# Nanobody mutations at a charged surface of formamidopyrimidine-DNA glycosylase

A surface of exposed glutamates, lysines and loop backbone is well solvated, so a binder must compensate for the water it displaces. This site on formamidopyrimidine-DNA glycosylase, a DNA repair enzyme from Bacteroidota, posed that problem. All structures and binding effects described here were computed, and none was measured.

Target sequence: MPELPDLEVFQQNLSAALQNKKLQEIEVPVTKHLKVKVAVLKKALEGQKLEKIARHGKELFFYFGKNHVLAMHMMLHGKLYLLKKNEEQKFTIATLRFTGGISLALTDFQRAAHLTLDPPEKEAPDALSKEFNDKYLQEQLAKKKTTIKKYLTDQKNVLGIGNAYADEILYTAKISPFSVGKAIPPKMLKDLVTATRKVLKDAIKKINKTHPGITNGEVRDFMQVHVPKKEKSPGGYPIQHVDKGGRTYFTEEQELYS

Starting nanobody: EVQLVESGGGLVKPGGSLRLSCAASGFKVEFRNMAWFRQAPGKEREFVSAIFDDGRTYYADSVKGRFTISRDNAKNSLYLQMNSLRAEDTAVYYCARLPRYAFGFLVDNAEYWGQGTLVTVSS

In silico complex, binder last:
């Protein structure tokens, strides 16, 4: 599943290719998760200029005209392709055909990836927003007995962090993923926010540098600990893992607060 | 739950002043885009003023120079100082929260509304 850094890079590359073009046609051969009829999508979006593409958490938002937005969620295997005229992709969920002979295809062989017209905005802050800060974490975690990894990966609490980047962030902050949220000292919550911003921003830079123009998939070759076959951390410590609710990678370098 | 509660409306003579308040709960106004709208009898709801999370302010041309939007993050409240009031300012005034990610401050994008407070400008 793409996480915040992957999708941020996709947004940048899709914006470069598609922004300010008019949508000529939207086709949605797979309607499994569509909440409105295809005719409603066509009426709202066809003929409108794509004003902006944005990322919020793990979703991409395509702003059409004055007042419509189309949200796309990749789920586990959703892929976005920029297509020239007459190009096709297998497992197409939807195709957006723009002026200038360019199309955007959303594909998923499992048909789990989906589109949402004009979704309500989520209350949880994005992991890179100013609102996601140590004061927010103090207030939020005082109410919760959950582990810090479970907290960070729950999109109801903060948007954009998944299983892989949660491990990388917690490793950088030197906080055990099994720490109880309310037991983490305020200083360490500041370090956690700093680590979140550093890990996610550095990842965006690395993906942009090594994979210019990428619009789908996951680039993970720079991971420090969330690597299935990696034996040691950068500090030379054995990488341990636990397979409870998803695989968690960590080392003894990370302090447990309980 | 998100709630917005306006107060401070009333009857005022032309040229007078009023200060509207909007108490917010369920979120922090500091990190959100907030706005005032108004609806005169028989007219569509229209934009009056907005304050964005970064502190930028915006005003409709009809109120620019006379109205001032502000917020108090400690009280989690939004304000509209209305000076040099005119008869055409007579309306129900609404506090609203705008999306974080909207491009612009369009009326049609408001997420949550208060109940409104009536302002009457009359001699």
């Amino acid at each position: 599943m793409p996480e915040l850094p992957d999708l941020e890079v996709f947004q940048q590359n899709l914006s470069a290719a598609l922004q300010n073009k008019k949508l000529q046609e939207i086709e949605v051969p797979v309607t499994k998760h569509l909440k409105v009829k295809v005719a409603v999508l066509k009426k709202a979006l066809e003929g409108q200029k794509l004003e902006k593409i944005a990322r919020h958490g793990k979703e991409l938002f395509f702003y059409f005209g004055k007042n419509h937005v189309l949200a796309m969620h990749m789920m586990l295997h959703g892929k976005l392709y920029l297509l020239k005229k007459n190009e096709e992709q297998k497992f197409t969920i939807a195709t957006l055909r723009f002026t200038g002979g360019i199309s955007l295809a959303l594909t998923d062989f499992q048909r789990a990836a989906h589109l949402t017209l004009d979704p309500p905005e989520k209350e949880a802050p994005d992991a890179l927003s100013k609102e996601f800060n140590d004061k927010y974490l103090q207030e939020q975690l005082a109410k919760k007995k959950t582990t810090i990894k479970k907290y960070l990966t729950d999109q109801k609490n903060v948007l954009g962090i998944g299983n892989a980047y949660a491990d990388e962030i917690l490793y950088t902050a030197k906080i055990s993923p099994f720490s109880v949220g309310k037991a983490i000292p305020p200083k360490m919550l500041k370090d956690l926010v700093t680590a979140t911003r550093k890990v996610l921003k550095d990842a965006i830079k690395k993906i942009n540098k090594t994979h210019p123009g990428i619009t789908n998939g996951e680039v993970r070759d720079f991971m420090q600990v969330h690597v299935p076959k990696k034996e040691k951390s950068p500090g030379g410590y054995p990488i341990q893992h636990v397979d409870k609710g998803g695989r968690t990678y960590f080392t003894e370098e990370q302090e447990l607060y309980s | 739950e998100v709630q917005l509660v306006e107060s401070g409306g009333g009857l005022v003579k032309p040229g007078g002043s009023l200060r509207l308040s909007c108490a917010a709960s369920g979120f922090k106004v500091e990190f959100r885009n907030m706005a005032w709208f108004r609806q005169a009898p028989g007219k569509e709801r229209e934009f009056v003023s907005a304050i964005f999370d970064d502190g930028r302010t915006y005003y409709a041309d009809s109120v620019k120079g006379r109205f001032t939007i502000s917020r108090d993050n400690a009280k989690n409240s939004l304000y509209l100082q209305m000076n040099s009031l005119r008869a055409e300012d007579t309306a129900v005034y609404y506090c609203a929260r705008l999306p974080r990610y909207a491009f612009g401050f369009l009326v049609d994008n408001a997420e949550y509304w208060g109940q409104g407070t009536l302002v009457t400008v009359s001699s």

Residues are numbered sequentially along each chain, without an antibody scheme. Each step was made from, and compared with, the working design, meaning the best variant up to that point.

## 1. R100Y and Y112L

In the binder's CDR3, Arg100 formed a salt bridge with target Glu131 and hydrogen bonds to the backbone of target Lys122 and Glu123, while Tyr112 grazed that same Glu123. Together the mutations caused a large predicted loss. No reliable pose remained, and their effects could not be separated.

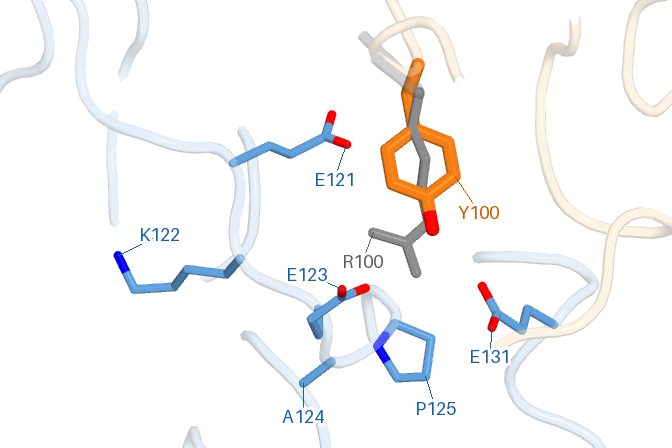
R100Y laid onto the earlier pose near target Glu121, Glu123 and Glu131, with the old side chain gray, the new one orange and target residues blue. These views use one predicted model apiece and draw its polar contacts as dashes; the description keeps to bonds found in a majority of the models.

## 2. R97S

Serine replaced CDR3 Arg97, which had formed a salt bridge with target Glu123. The predicted loss was large. The binder could no longer be placed with confidence, probably because a short, neutral side chain could not replace the ion pair.

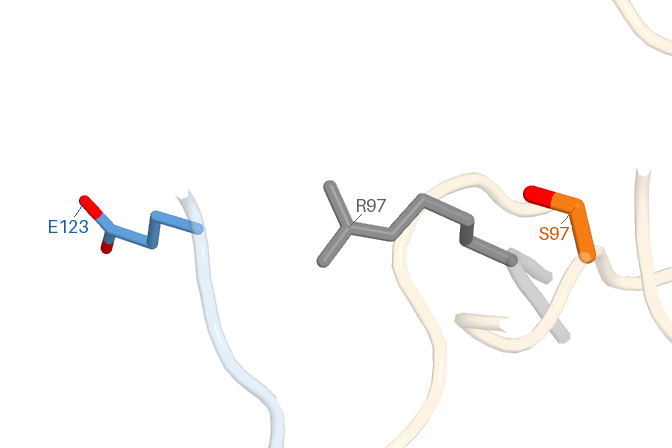
R97S beside target Glu123.

## 3. R100F

Binder Arg100, the partner of target Glu131 and the nearby loop backbone, was now mutated alone. A large predicted loss followed, with no dependable pose. Phenylalanine's side chain has neither charge nor hydrogen-bond donors, which likely mattered at this acidic loop.

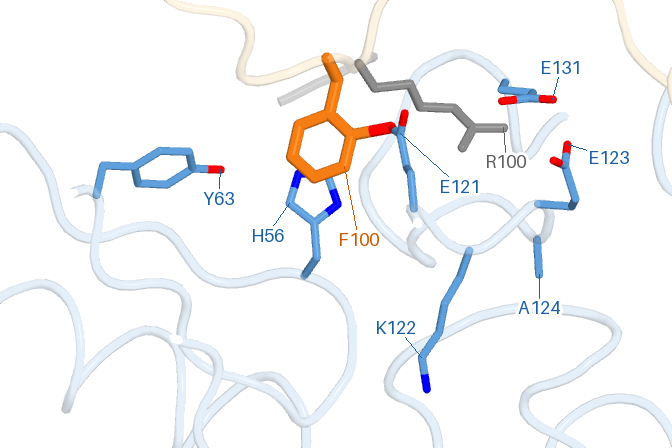
R100F with target Glu121, Lys122, Glu123 and Glu131.

## 4. Y101Q

CDR3 Tyr101 lay against target His56 and Glu121, bonding to the latter through its own backbone. Glutamine left predicted binding essentially unchanged, and tyrosine was retained. Gln101 kept the backbone bond and His56 contact, touched target Tyr63 and hydrogen-bonded to target Lys52, suggesting that the ring was replaceable.

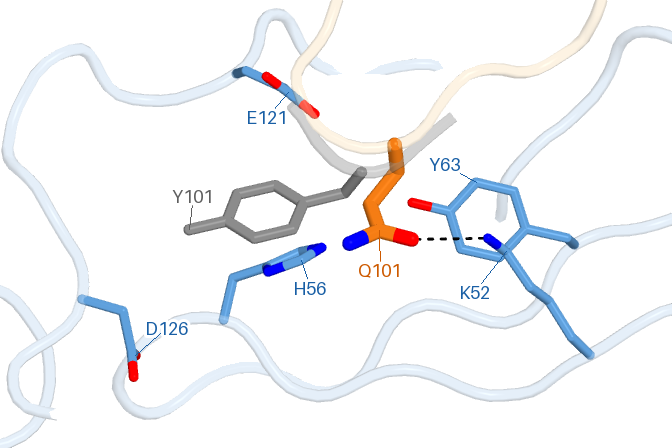
Y101Q among target Lys52, His56, Tyr63 and Glu121.

## 5. R32K and F103L

Arg32 in CDR1 paired with target Glu121 and Glu123, and Phe103 in CDR3 rested on target Glu51, Tyr63 and Lys66. Mutating both produced a large predicted loss. Without a trustworthy pose, neither mutation could be singled out, but preserving charge and hydrophobicity was evidently insufficient.

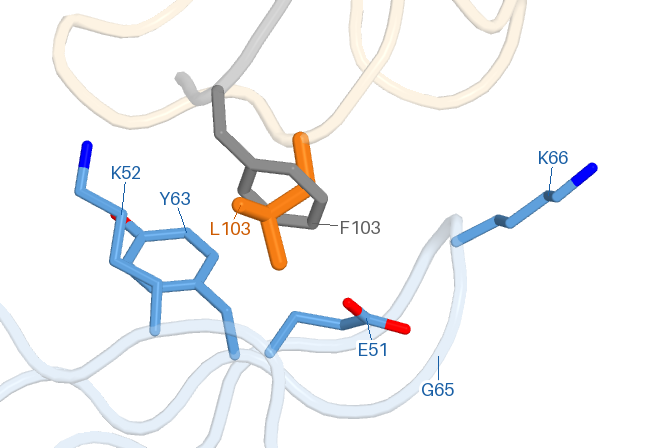
F103L near target Glu51, Tyr63 and Lys66.

## 6. D108K and E111V

Within CDR3, Asp108 had no persistent target contact, while Glu111 sat near the like charge of target Glu121. The pair gave a predicted gain and entered the working design. Lys108 brushed target Asn67, binder Leu106 now packed against that residue, and Val111 made no lasting contact. Less repulsion from the acidic surface was a plausible cause, although neither mutation was tested alone.

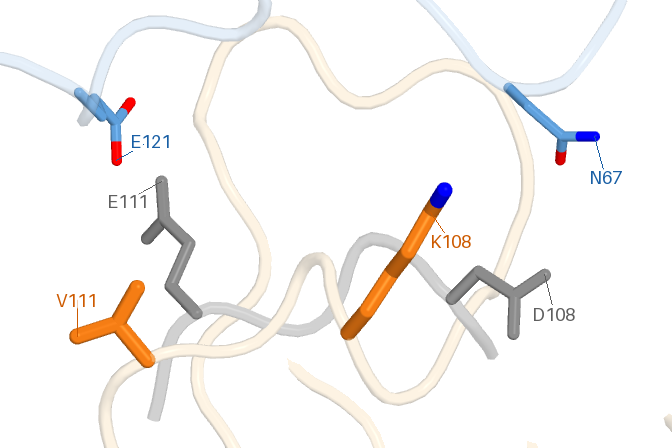
D108K and E111V with target Asn67 and Glu121.

## 7. F31G and K108H

CDR1 Phe31 leaned on target Lys130 and Glu131, whereas binder Lys108 only skimmed target Asn67. This step brought a large predicted loss and left the pose uncertain. Glycine may have removed useful packing or loosened the loop, though the histidine could also have contributed.

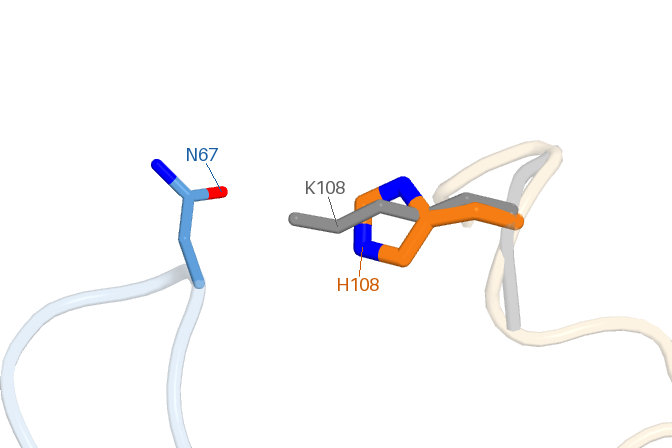
K108H laid onto the earlier pose beside target Asn67.

## 8. F31W

Tryptophan enlarged the ring that binder Phe31 presented to target Lys130 and Glu131. The result was a predicted loss. Trp31 touched the same residues, so the contacts did not explain it; the bulkier indole may have fitted less well.

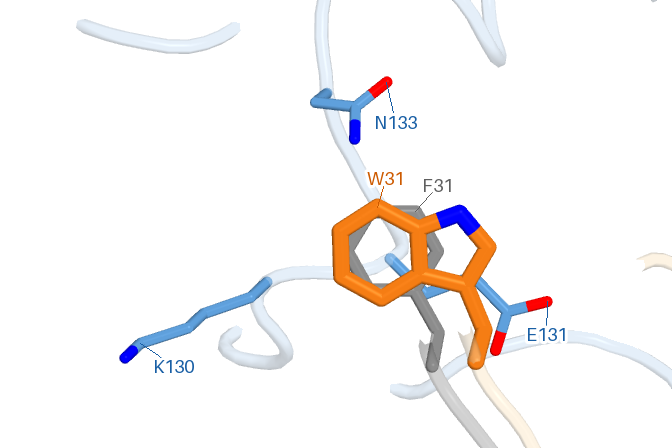
F31W near target Lys130, Glu131 and Asn133.

## 9. F103R

Arginine replaced binder Phe103, which had contacted target Glu51, Tyr63 and Lys66. It incurred a large predicted loss. Arg103 retained the first two contacts but formed no salt bridge with Glu51. A long, positive side chain was perhaps unsuited to a patch bordered by target lysines.

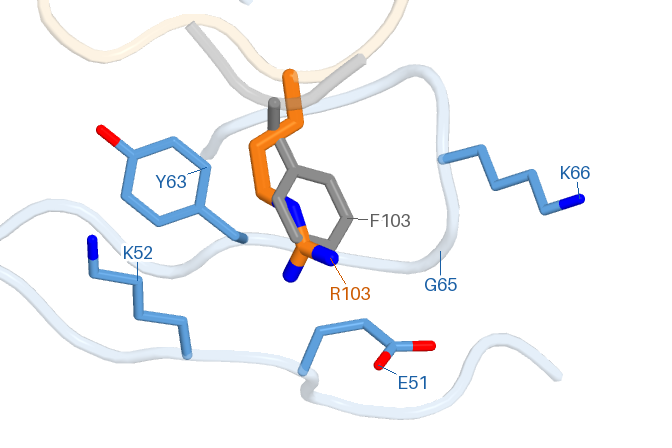
F103R with target Glu51, Lys52, Tyr63 and Lys66.

## 10. P99N

Pro99 in CDR3 made only marginal contact with target Glu121. Asparagine yielded a large predicted gain and was carried forward. Asn99 packed against that glutamate and hydrogen-bonded to the backbone of target Pro119. Binder Arg32 added bonds to target Glu131 and the Glu123 backbone, and binder Arg97 gained a salt bridge to target Glu121. Supplying a donor that proline lacks probably helped seat the neighboring arginines too.

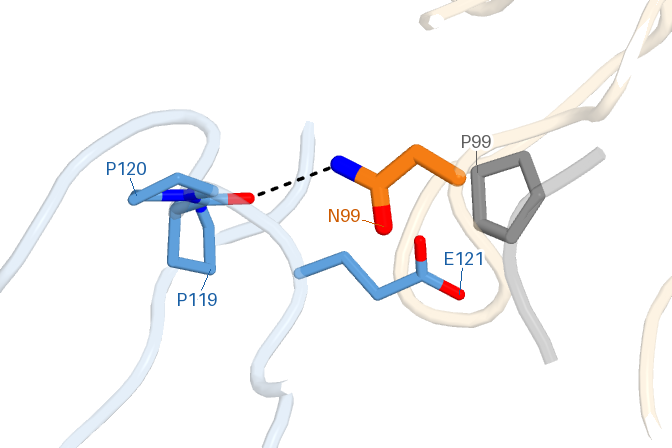
P99N beside target Pro119, Pro120 and Glu121.

## 11. R32N

Binder Arg32 now formed salt bridges with target Glu121, Glu123 and Glu131 and bonded to the Glu123 backbone. Its mutation led to a predicted loss. Asn32 had no stable target contact, and binder Arg100 lost some loop contacts, although binder Phe103 gained packing elsewhere. The acidic cluster seemed to need arginine's reach and charge.

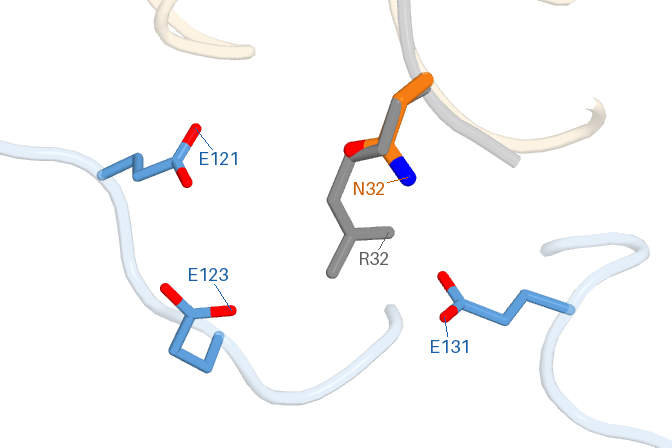
R32N with target Glu121, Glu123 and Glu131.

## 12. R100M

Binder Arg100 paired with target Glu121 and Glu131 and bonded to the target backbone from Lys122 to Ala124. Methionine registered a predicted loss. It kept the packing and backbone bond to Glu121 but none of the polar side-chain contacts, and binder Arg32 lost its Glu121 bridge. Length alone apparently could not replace a guanidinium group.

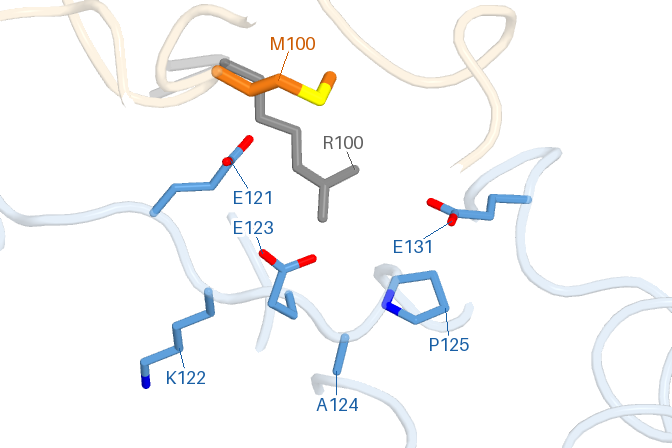
R100M alongside target Glu121 through Pro125 and Glu131.

## 13. F31Y

This mutation added a hydroxyl to binder Phe31, which rested against target Lys130 and Glu131. Neither gain nor loss was predicted, so phenylalanine stayed. Tyr31 preserved the packing and hydrogen-bonded to target Asn133, perhaps only repaying the cost of desolvating the hydroxyl.

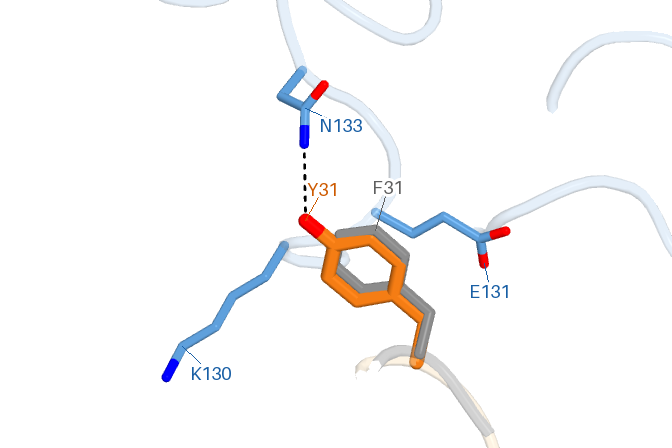
F31Y near target Lys130, Glu131 and Asn133.

## 14. N99F and K108Q

Binder Asn99 bonded to the target's Pro119 backbone and lay against its Glu121, while binder Lys108 lightly touched target Asn67, His68 and Asp118. A large predicted loss resulted. Phe99 still met Glu121 and Gln108 packed against Asn67, but the Pro119 bond disappeared, as did binder Arg100's bridge to Glu121. The missing donor was a likely contributor, though the lost charge could not be excluded.

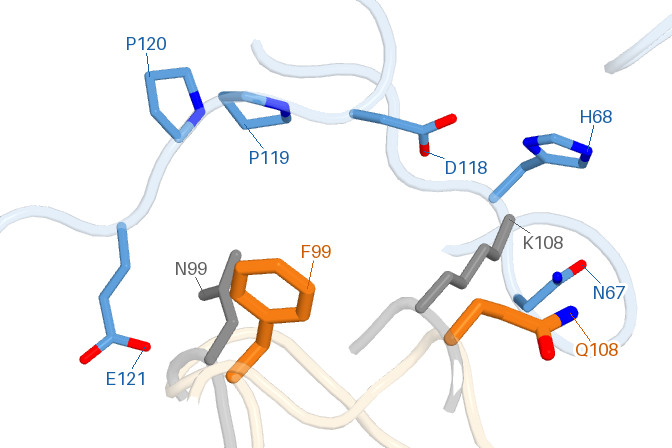
N99F and K108Q with target Asn67, Asp118, Pro119 and Glu121.

## 15. F103N

Binder Phe103 now lay against target Glu51, Tyr63, Phe64 and Asn67. Asparagine produced a predicted gain and joined the working design. Asn103 contacted target Tyr63, Asn67 and His68 and hydrogen-bonded to the backbone of target Phe64, Gly65 and His68. A compact, neutral amide appeared to suit this turn by satisfying backbone groups that a ring could only cover.

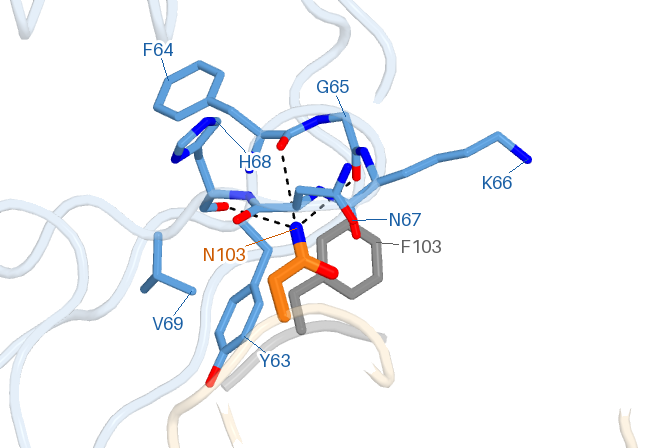
F103N beside target Tyr63 through Val69.

## 16. N103D and Y112V

Binder Asn103 bonded to the backbone of that target turn, and binder Tyr112 just reached target Glu123. The combination gave a predicted loss. Asp103 kept only the contact with target Tyr63, and Val112 had no steady partner. Binder Lys108 gained a bond to the target's Asn67 backbone, but binder Arg32 lost its bridge to target Glu131. Aspartate's lack of a side-chain donor offered a likely reason, although its effect was not isolated.

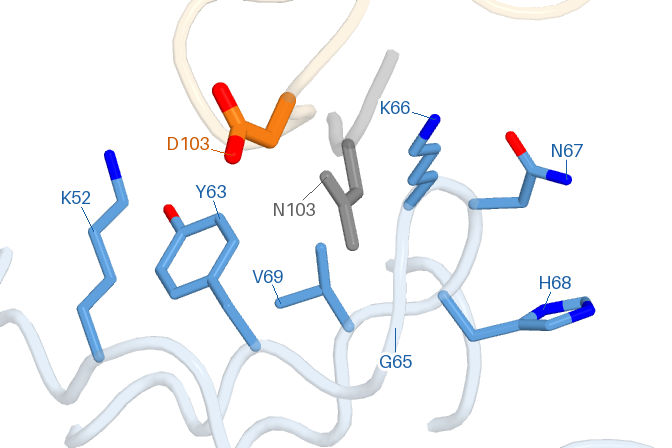
N103D near target Tyr63, Gly65, Asn67 and His68.

## 17. A102W

Ala102 in CDR3 scarcely contacted target Tyr63 and Val69. With tryptophan, a loss was predicted. Trp102 packed against target Val69, Asp118 and Pro119 and bonded to the Pro119 backbone, but binder Asn103 lost its bonds to target Phe64 and Gly65 and its Asn67 contact. The added bulk probably displaced this more useful neighbor.

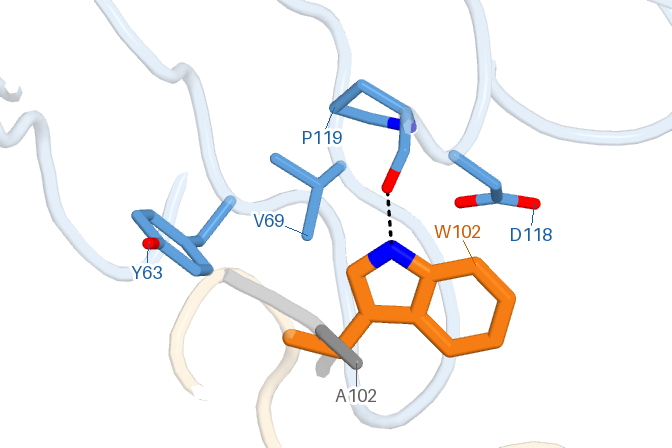
A102W among target Tyr63, Val69, Asp118 and Pro119.

## The resulting design and the target's preferences

The best design carried P99N, F103N, D108K and E111V. It showed a large predicted gain over the start and a confidently modelled interface.

Final nanobody: EVQLVESGGGLVKPGGSLRLSCAASGFKVEFRNMAWFRQAPGKEREFVSAIFDDGRTYYADSVKGRFTISRDNAKNSLYLQMNSLRAEDTAVYYCARLNRYANGFLVKNAVYWGQGTLVTVSS

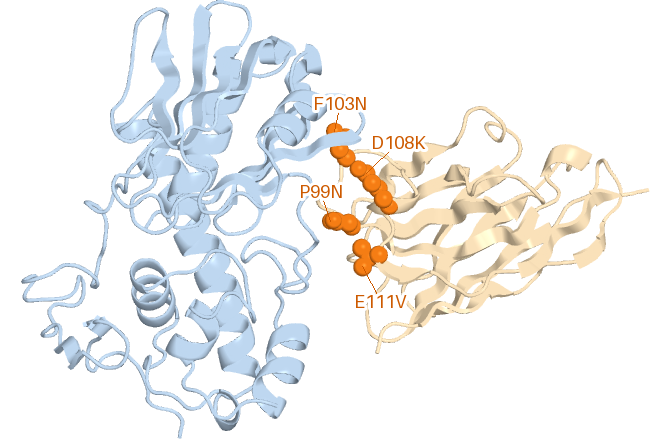
The final complex, with the target pale blue, the binder pale orange and side chains that differ from the start as orange spheres.

The predictions favored arginine at binder positions 32, 97 and 100, facing target Glu121, Glu123 and Glu131, although Arg100 retained only packing and a backbone bond to Glu121 in the final model. They also favored asparagine at 99 and 103 to engage exposed target backbone, a single aromatic ring at 31 and a small residue at 102. Position 101 accepted tyrosine or glutamine. Lysine at 108, which ultimately paired with target Asp118, and valine at 111 were jointly preferred to acidic residues.

The predictions argued against removing those arginines, placing either charge at 103, or introducing tryptophan at 31 or 102. Added contacts brought no predicted benefit when they came at the expense of the existing salt bridges and backbone hydrogen bonds.